User: What is the target, and where does the binder sit on it? These are the sequences.

Target: GLPTHLYKNFTVQELALKLKGKNQEFCLTAFMSGRSLVRACLSDAGHEHDTWFDTMLGFAISAYALKSRIALTVEDSPYPGTPGDLLELQICPLNGYCE

Starting nanobody: EVQLVESGGGLVQPGGSLRLSCAASGRISNIIMMAWYRQAPGKGRELVAGIFRNGNTNYADSVKGRFTISRDNAKNTLYLQMNSLRPEDTAVYYCAAFTLDSPSLRGDGIIGPAYWGQGTLVTVSS

Predicted complex (target, then binder):
């Protein structure tokens, strides 16, 4: 598969949900002071019969609302200029850091 | 299309202050973050400060406590108040806008600004 990247101890600054054709997609934009912005997206395509999309969206909403630090794993996009694919999202320990 | 125009640069003595302005026009509804970058001679552009549309701000460590980013939504104008200026703050300062369509610079999720201003020079010297 395409390369993946792990970004630790970022905070979600914006979360957007939209329709993309018949499928839902959410994107998160995250930031860590002294670092850069990261954006990654997840589509419900291929997940019509499981809860993966809803579970990940729930994690993202919780992280945004709580202003928690997160770690995220992003797979490279094959399309220049587009956000990567969100593969994994961890909410870091309360008042702590992801290791 | 978004247009960004900076102003307020100039020559100032160490310890002095300047206020930069950036007027935004065009399709500004998609902007998620506005930011100031700077580029010193012979160096790359670096993020100085950013302000998200939800009001959250961030600063480079080198300017924390000295610089303040703000915006006036009625005028669609971004400001950078620069206090206690030092010679190492000498640079061309650029206004930048991140949008929902901002490009991923290397495909790895790291995004860069979609739009840049032309820059305004700040020189801090005796």
């Amino acid at each position: 598969g395409l390369p993946t990247h792990l970004y630790k101890n970022f905070t979600v600054q914006e979360l957007a949900l939209k329709l993309k054709g018949k499928n839902q997609e959410f994107c998160l934009t995250a930031f860590m002071s002294g670092r850069s912005l990261v954006r990654a997206c997840l589509s419900d395509a291929g997940h019509e019969h499981d809860t993966w999309f809803d579970t990940m969206l729930g994690f993202a909403i919780s992280a945004y609302a709580l202003k928690s630090r997160i770690a995220l794993t992003v797979e490279d996009s094959p399309y220049p200029g587009t956000p990567g694919d969100l593969l994994e999202l961890q909410i870091c320990p309360l008042n702590g850091y992801c290791e | 299309e978004v247009q960004l125009v900076e102003s307020g640069g100039g020559l100032v003595q160490p310890g002095g202050s300047l206020r930069l302005s950036c007027a935004a026009s065009g399709r500004i509804s998609n902007i998620i973050m506005m930011a100031w970058y700077r580029q010193a001679p012979g160096k790359g552009r670096e993020l100085v400060a950013g302000i998200f549309r939800n009001g959250n701000t961030n600063y480079a460590d080198s300017v924390k406590g000295r610089f303040t980013i703000s915006r006036d939504n009625a005028k669609n104008t971004l400001y950078l108040q620069m206090n206690s200026l030092r010679p190492e703050d000498t640079a061309v300062y650029y206004c930048a806008a991140f949008t929902l369509d901002s490009p991923s610079l290397r495909g790895d999720g790291i995004i860069g600004p979609a739009y840049w201003g032309q820059g305004t020079l700040v020189t801090v010297s005796s």

Reply: The target is subunit 5 of pertussis toxin, from Bordetella pertussis. The site spans strands carrying target Y7, Q13, E14, F31 and R35 to R39, along with a loop around target S77 to G81. All structures and outcomes here come from computational prediction, and none is measured. Numbering is sequential along each chain and follows no antibody scheme.

In the starting nanobody, F52 of CDR2 rests against target Q13, F31 and L37, while binder M33 and F98 also meet target L37. CDR3 makes backbone hydrogen bonds to both the strands and the loop.

User: What does R53->S do?

Reply: It is predicted to be damaging, though with some doubt, so the starting sequence remains the working design. R53 in CDR2 forms a salt bridge with target E14. With serine, the nanobody has no reliable placement, leaving no new contacts to interpret. Serine may be too short to reach a polar partner, but this does not establish that the position needs a positive charge.

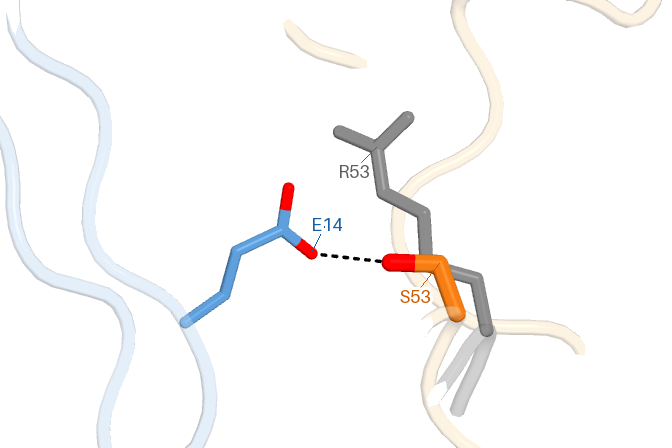
R53->S beside target E14, with the old side chain in gray, the new one in orange and the target residue in blue. Only one of the repeated predictions is pictured each time, with dashes for its possible hydrogen bonds; the description keeps to bonds found in a majority of the models.

User: How about S104->R + I110->L?

Reply: The pair is predicted to be advantageous and becomes part of the working design. Both positions lie in CDR3. S104 makes a backbone hydrogen bond with target G81, whereas R104 forms a salt bridge with target D76 and bonds to the backbone of target S77. I110 lies against target Y7 and S36, and leucine extends that contact to target F10 and R35.

The nanobody also shifts, giving up contacts from binder I32, S102 and G107. Charge pairing or fuller packing could explain the gain, but this design cannot separate them.

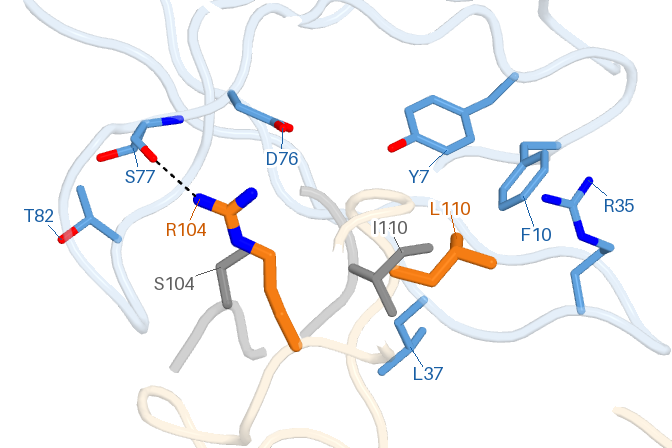
S104->R + I110->L among target Y7, F10, R35, L37, D76, S77 and T82.

User: What happens with R106->S?

Reply: This mutation is predicted to be slightly advantageous, and it is carried forward. Neither arginine nor serine at this CDR3 position touches the target consistently, so the contacts do not explain the small gain.

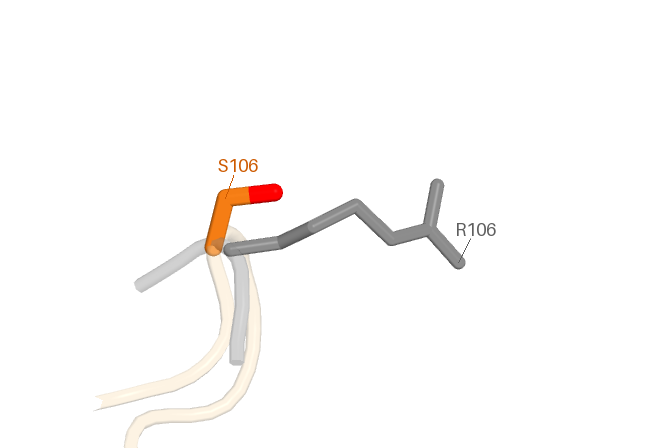
R106->S, with no target residue near enough to be drawn.

User: And F52->T + R104->W?

Reply: Together they are predicted to be severely damaging, and neither is kept. In the working design, F52 covers target Q13, F31 and L37, while R104 bonds to the backbone of target S77 and T82. The mutant cannot be placed on the target with any certainty. Threonine would offer much less nonpolar surface than phenylalanine, and tryptophan puts a rigid ring system in place of a flexible, charged chain. Either or both could be responsible.

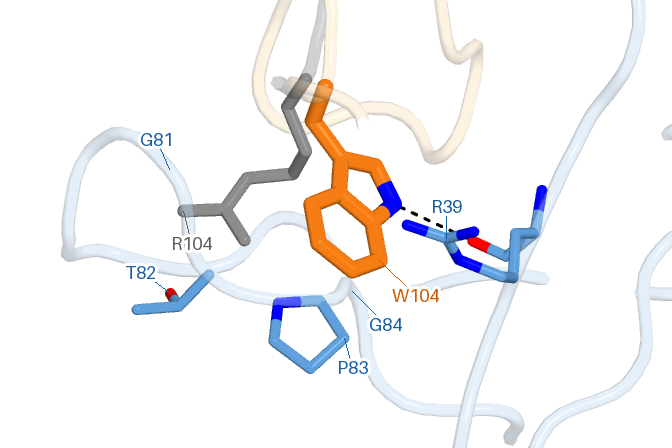
R104->W near target R39, G81, T82, P83 and G84, with the old binder laid onto the new pose.

User: What comes of Y59->N + D108->I?

Reply: This design is predicted to be strongly damaging, so the working design stands. Position 59 in CDR2 only grazes target S33 with either residue. D108 in CDR3 bonds through its backbone to target Y7, while I108 merely brushes the target loop from D76 to T82. Binder N56, L100 and R104 lose hydrogen bonds, although G109 gains one. A branched, hydrophobic residue at 108 may reshape CDR3, but a contribution from position 59 cannot be excluded.

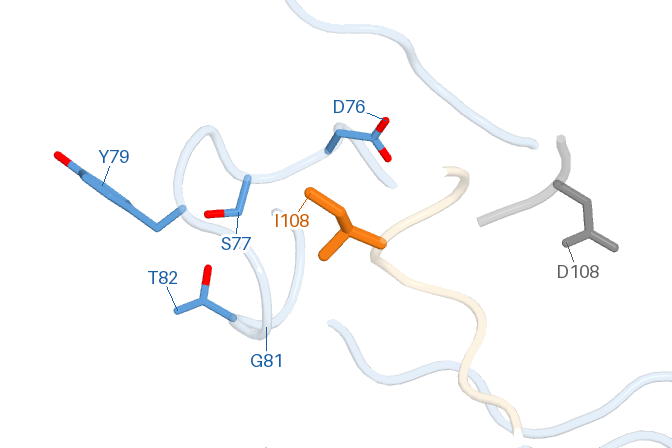
D108->I near target D76, S77, Y79, G81 and T82, with the old binder laid onto the new pose.

User: How does G112->Y fare?

Reply: It is predicted to be advantageous, and Y112 joins the working design. Glycine at this CDR3 position hardly reaches target S36, whereas tyrosine settles against it. Framework L47 gains contact with target S33, and binder N56 moves its hydrogen bond to the backbone of target Q13. Binder L100 and R104 lose hydrogen bonds, so the surface supplied by the ring plausibly outweighs those losses.

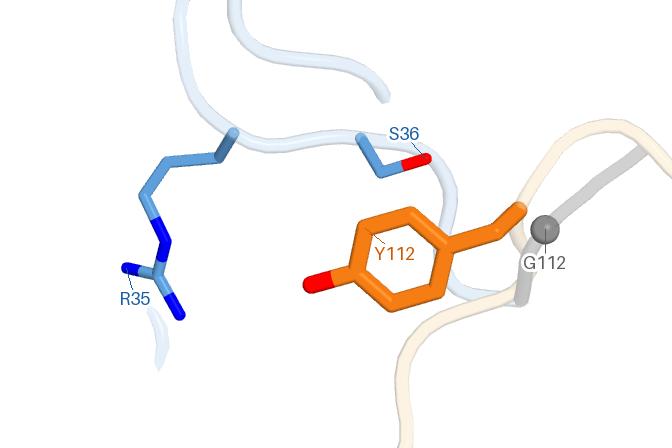
G112->Y beside target R35 and S36.

User: What about L110->I, which restores the starting residue?

Reply: The reversal is predicted to be severely damaging, so leucine stays. L110 nestles among target Y7, F10, R35, S36 and V38, and isoleucine keeps only the contact with Y7. Binder N54 and N56 also lose their bonds to the backbone of target Q13.

The two side chains are equal in size, but isoleucine branches right next to the backbone, which may stop it reaching into this patch. The result also suggests that leucine contributes to the gain from S104->R + I110->L.

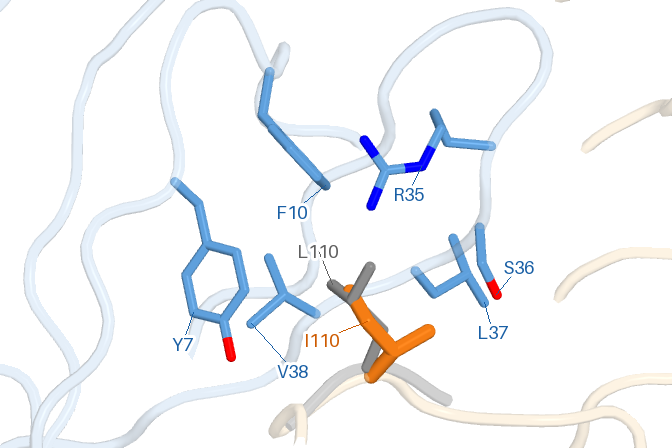
L110->I among target Y7, F10, R35, S36, L37 and V38.

User: And I111->L, at the neighbouring position?

Reply: Here leucine is predicted to be damaging, and the working design keeps I111. Both residues make backbone hydrogen bonds to target S36 and L37 and lie against target L37 and R39, so the local contacts do not explain the difference. Elsewhere, binder I32 and M33 come away from target L37 and binder L47 from target S33, although N56 and R104 gain hydrogen bonds. Isoleucine favors an extended backbone and may seat the nanobody better along this strand.

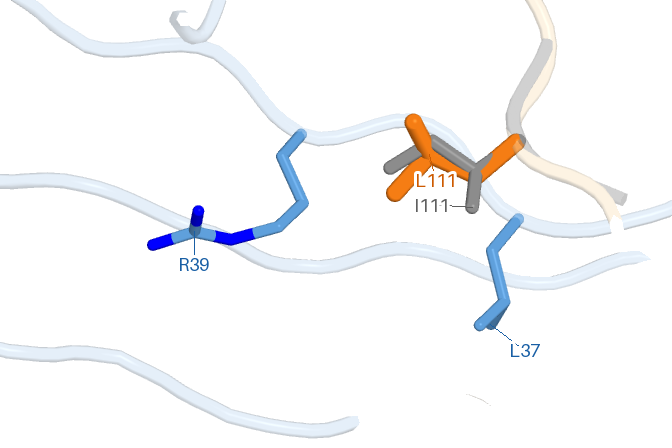
I111->L beside target L37 and R39.

User: What does L110->M give?

Reply: Methionine is predicted to be tolerated, with no clear change, and L110 is retained. M110 reaches the same target residues as leucine and adds L37. Binder P103 gains contact with target G81, while binder L47 leaves target S33. Leucine and methionine both lack isoleucine's branch beside the backbone, which supports the idea that shape and reach matter here.

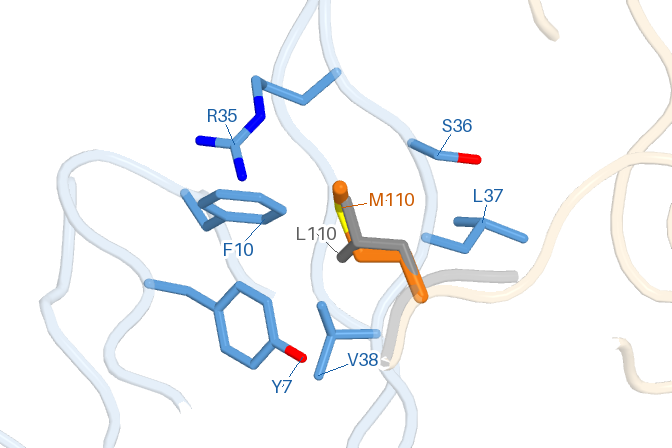
L110->M among target Y7, F10, R35, S36, L37 and V38.

User: How does S102->K turn out?

Reply: It is predicted to be damaging and is dropped. S102 in CDR3 lightly touches target G81, and lysine finds no lasting partner. Binder I32 and M33 lose their packing against target L37, while N56, N58 and P103 pick up other contacts. The cost may be indirect, with the long, charged side chain altering how the nanobody sits.

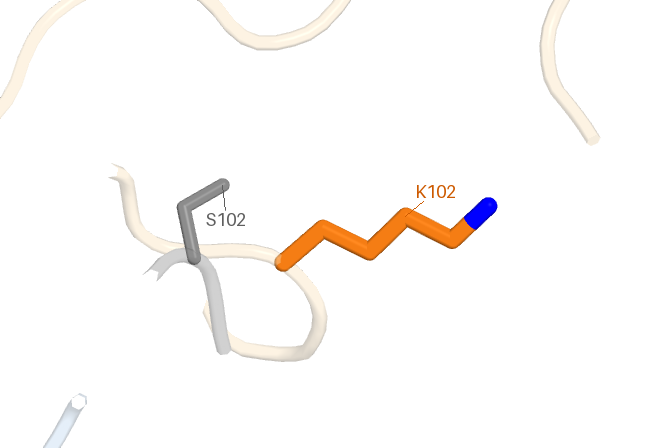
S102->K, with no target residue close enough to appear.

User: What about L100->E + R104->Y?

Reply: The combination is predicted to be tolerated, essentially neutral, and the working design is unchanged. L100 in CDR3 leans on target R39. Glutamate keeps that contact and adds a backbone hydrogen bond, but forms no salt bridge despite the opposite charges. Tyrosine gives up R104's salt bridge with target D76 and its bond to the backbone of target R39, and only skims target R39 and T82 to G84. The mutations may each matter little, or their effects may cancel.

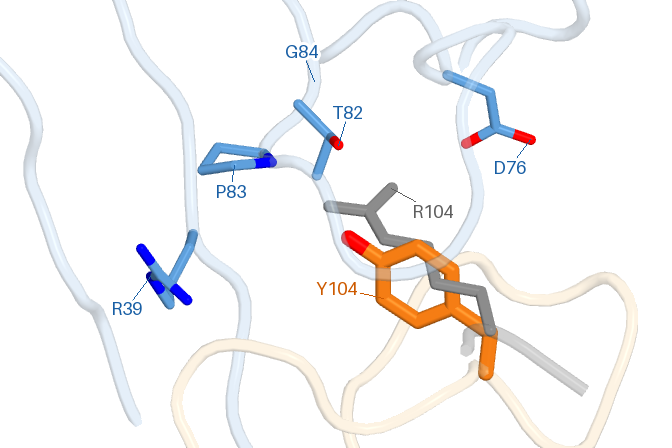
R104->Y near target R39, D76, T82, P83 and G84.

User: What is the effect of Y112->H?

Reply: Histidine is predicted to be damaging, so tyrosine remains. Y112 sits against target S36, whereas H112 makes only glancing contact with target R35 and S36. Since glycine also falls short here, the larger, less polar ring probably covers this surface better.

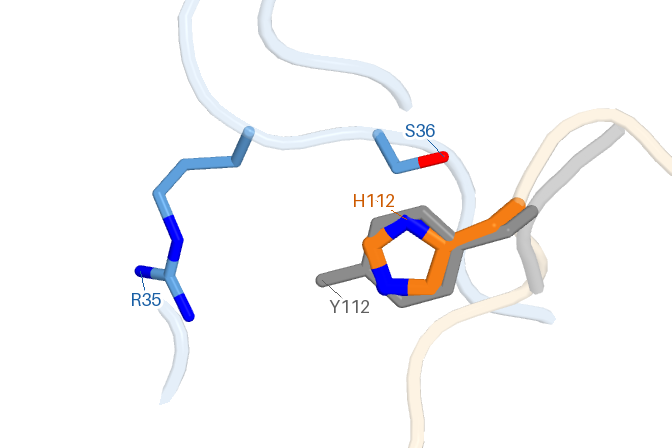
Y112->H beside target R35 and S36.

User: And G107->H?

Reply: This one is predicted to be slightly advantageous, and it enters the working design. Both residues at this CDR3 position scarcely touch target H5. The differences appear nearby, where binder P103 meets target P80, and binder R104 packs against target D76 and bonds to the backbone of target S77. Replacing a flexible glycine may steady CDR3 against that loop.

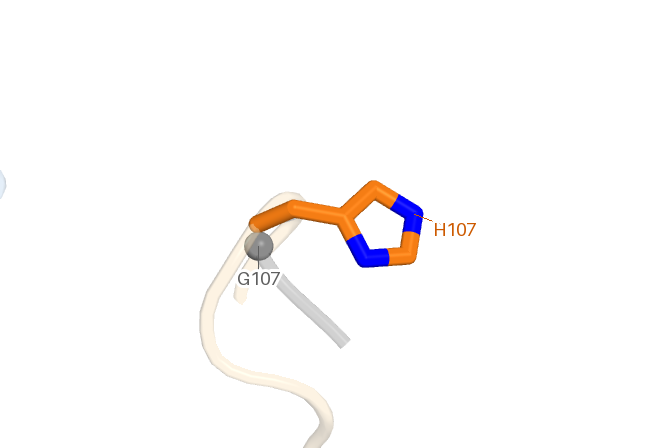
G107->H, with no target residue within drawing range.

User: What does the charge reversal R53->E do?

Reply: It is predicted to be tolerated, with little overall difference, and R53 stays. Arginine lies against target E14 and forms a salt bridge with it. Glutamate brings a like charge close to E14, but makes a backbone hydrogen bond to it and finds its own salt bridge with target R39. Binder F52 meanwhile trades target L37 for E14 and T29. With both an acid and a base within reach, this position apparently accepts either charge, while serine can form neither salt bridge.

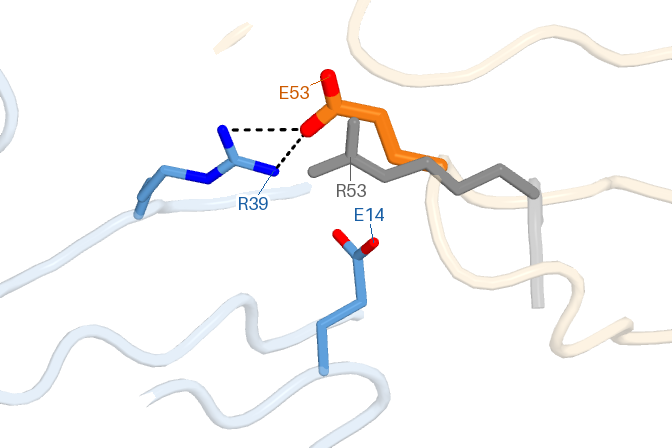
R53->E with target E14 and R39.

User: What about R104->Y on its own?

Reply: Alone, it is predicted to be tolerated, about level with the working design, which keeps R104. Arginine has a salt bridge with target D76 and hydrogen bonds to the backbone of target S77, Y79, P80 and T82. Tyrosine only brushes target P80. Elsewhere, binder D108 gains a salt bridge with target R35 and binder L100 settles on target R39, while P103 and G109 lose contacts. The new contacts may compensate, or arginine's polar network may be worth less than it looks because water competes for the same groups.

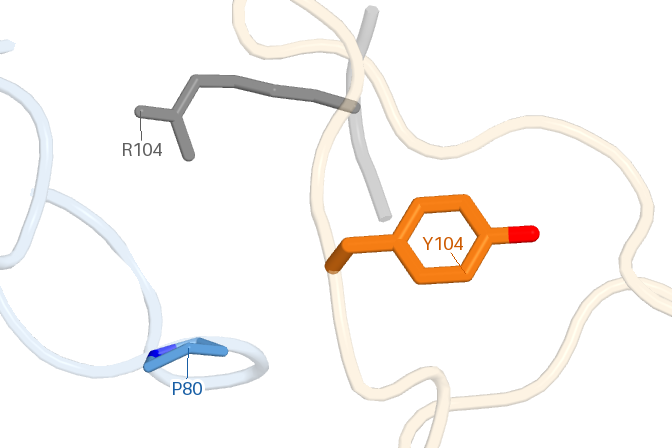
R104->Y near target P80, with the old binder laid onto the new pose.

User: Which design is best overall?

Reply: It is the one carrying S104->R + R106->S + G107->H + I110->L + G112->Y, all in CDR3. It is predicted to be far better than the starting nanobody, and its interface is modelled with confidence.

Final sequence: EVQLVESGGGLVQPGGSLRLSCAASGRISNIIMMAWYRQAPGKGRELVAGIFRNGNTNYADSVKGRFTISRDNAKNTLYLQMNSLRPEDTAVYYCAAFTLDSPRLSHDGLIYPAYWGQGTLVTVSS

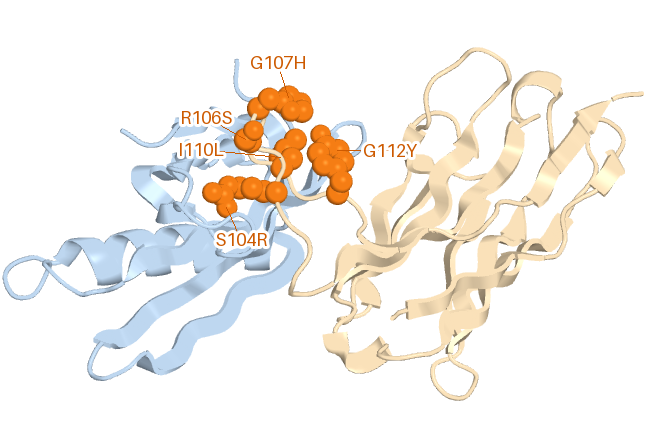
The whole final complex, with the target in pale blue, the binder in pale orange and the side chains that differ from the start as orange spheres.

User: So what does this target want from a binder?

Reply: The predictions favor closely fitted packing along the target strand from R35 to R39, supported by backbone hydrogen bonds. Binder positions 110 to 112 give the clearest evidence: leucine or methionine at 110 to reach target Y7, F10 and V38, isoleucine at 111 over target L37 and R39, and tyrosine at 112 against target S36. Hydrophobic binder residues M33, L47, F52 and F98 cover the patch around target F31 and L37, although no design isolates their contributions, and binder N54 and N56 hydrogen-bond to target Q13.

The charged contacts appear more forgiving. Binder position 53 takes arginine or glutamate, and 104 takes arginine or tyrosine. Serine at 106 and histidine at 107 are mildly favored despite little or no direct contact.

The predictions disfavor isoleucine at 110, leucine at 111, glycine or histidine at 112, lysine at 102 and probably serine at 53, as well as the pairs F52->T + R104->W and Y59->N + D108->I. Along the central strand, side-chain shape seems to matter enough that even leucine and isoleucine are not interchangeable.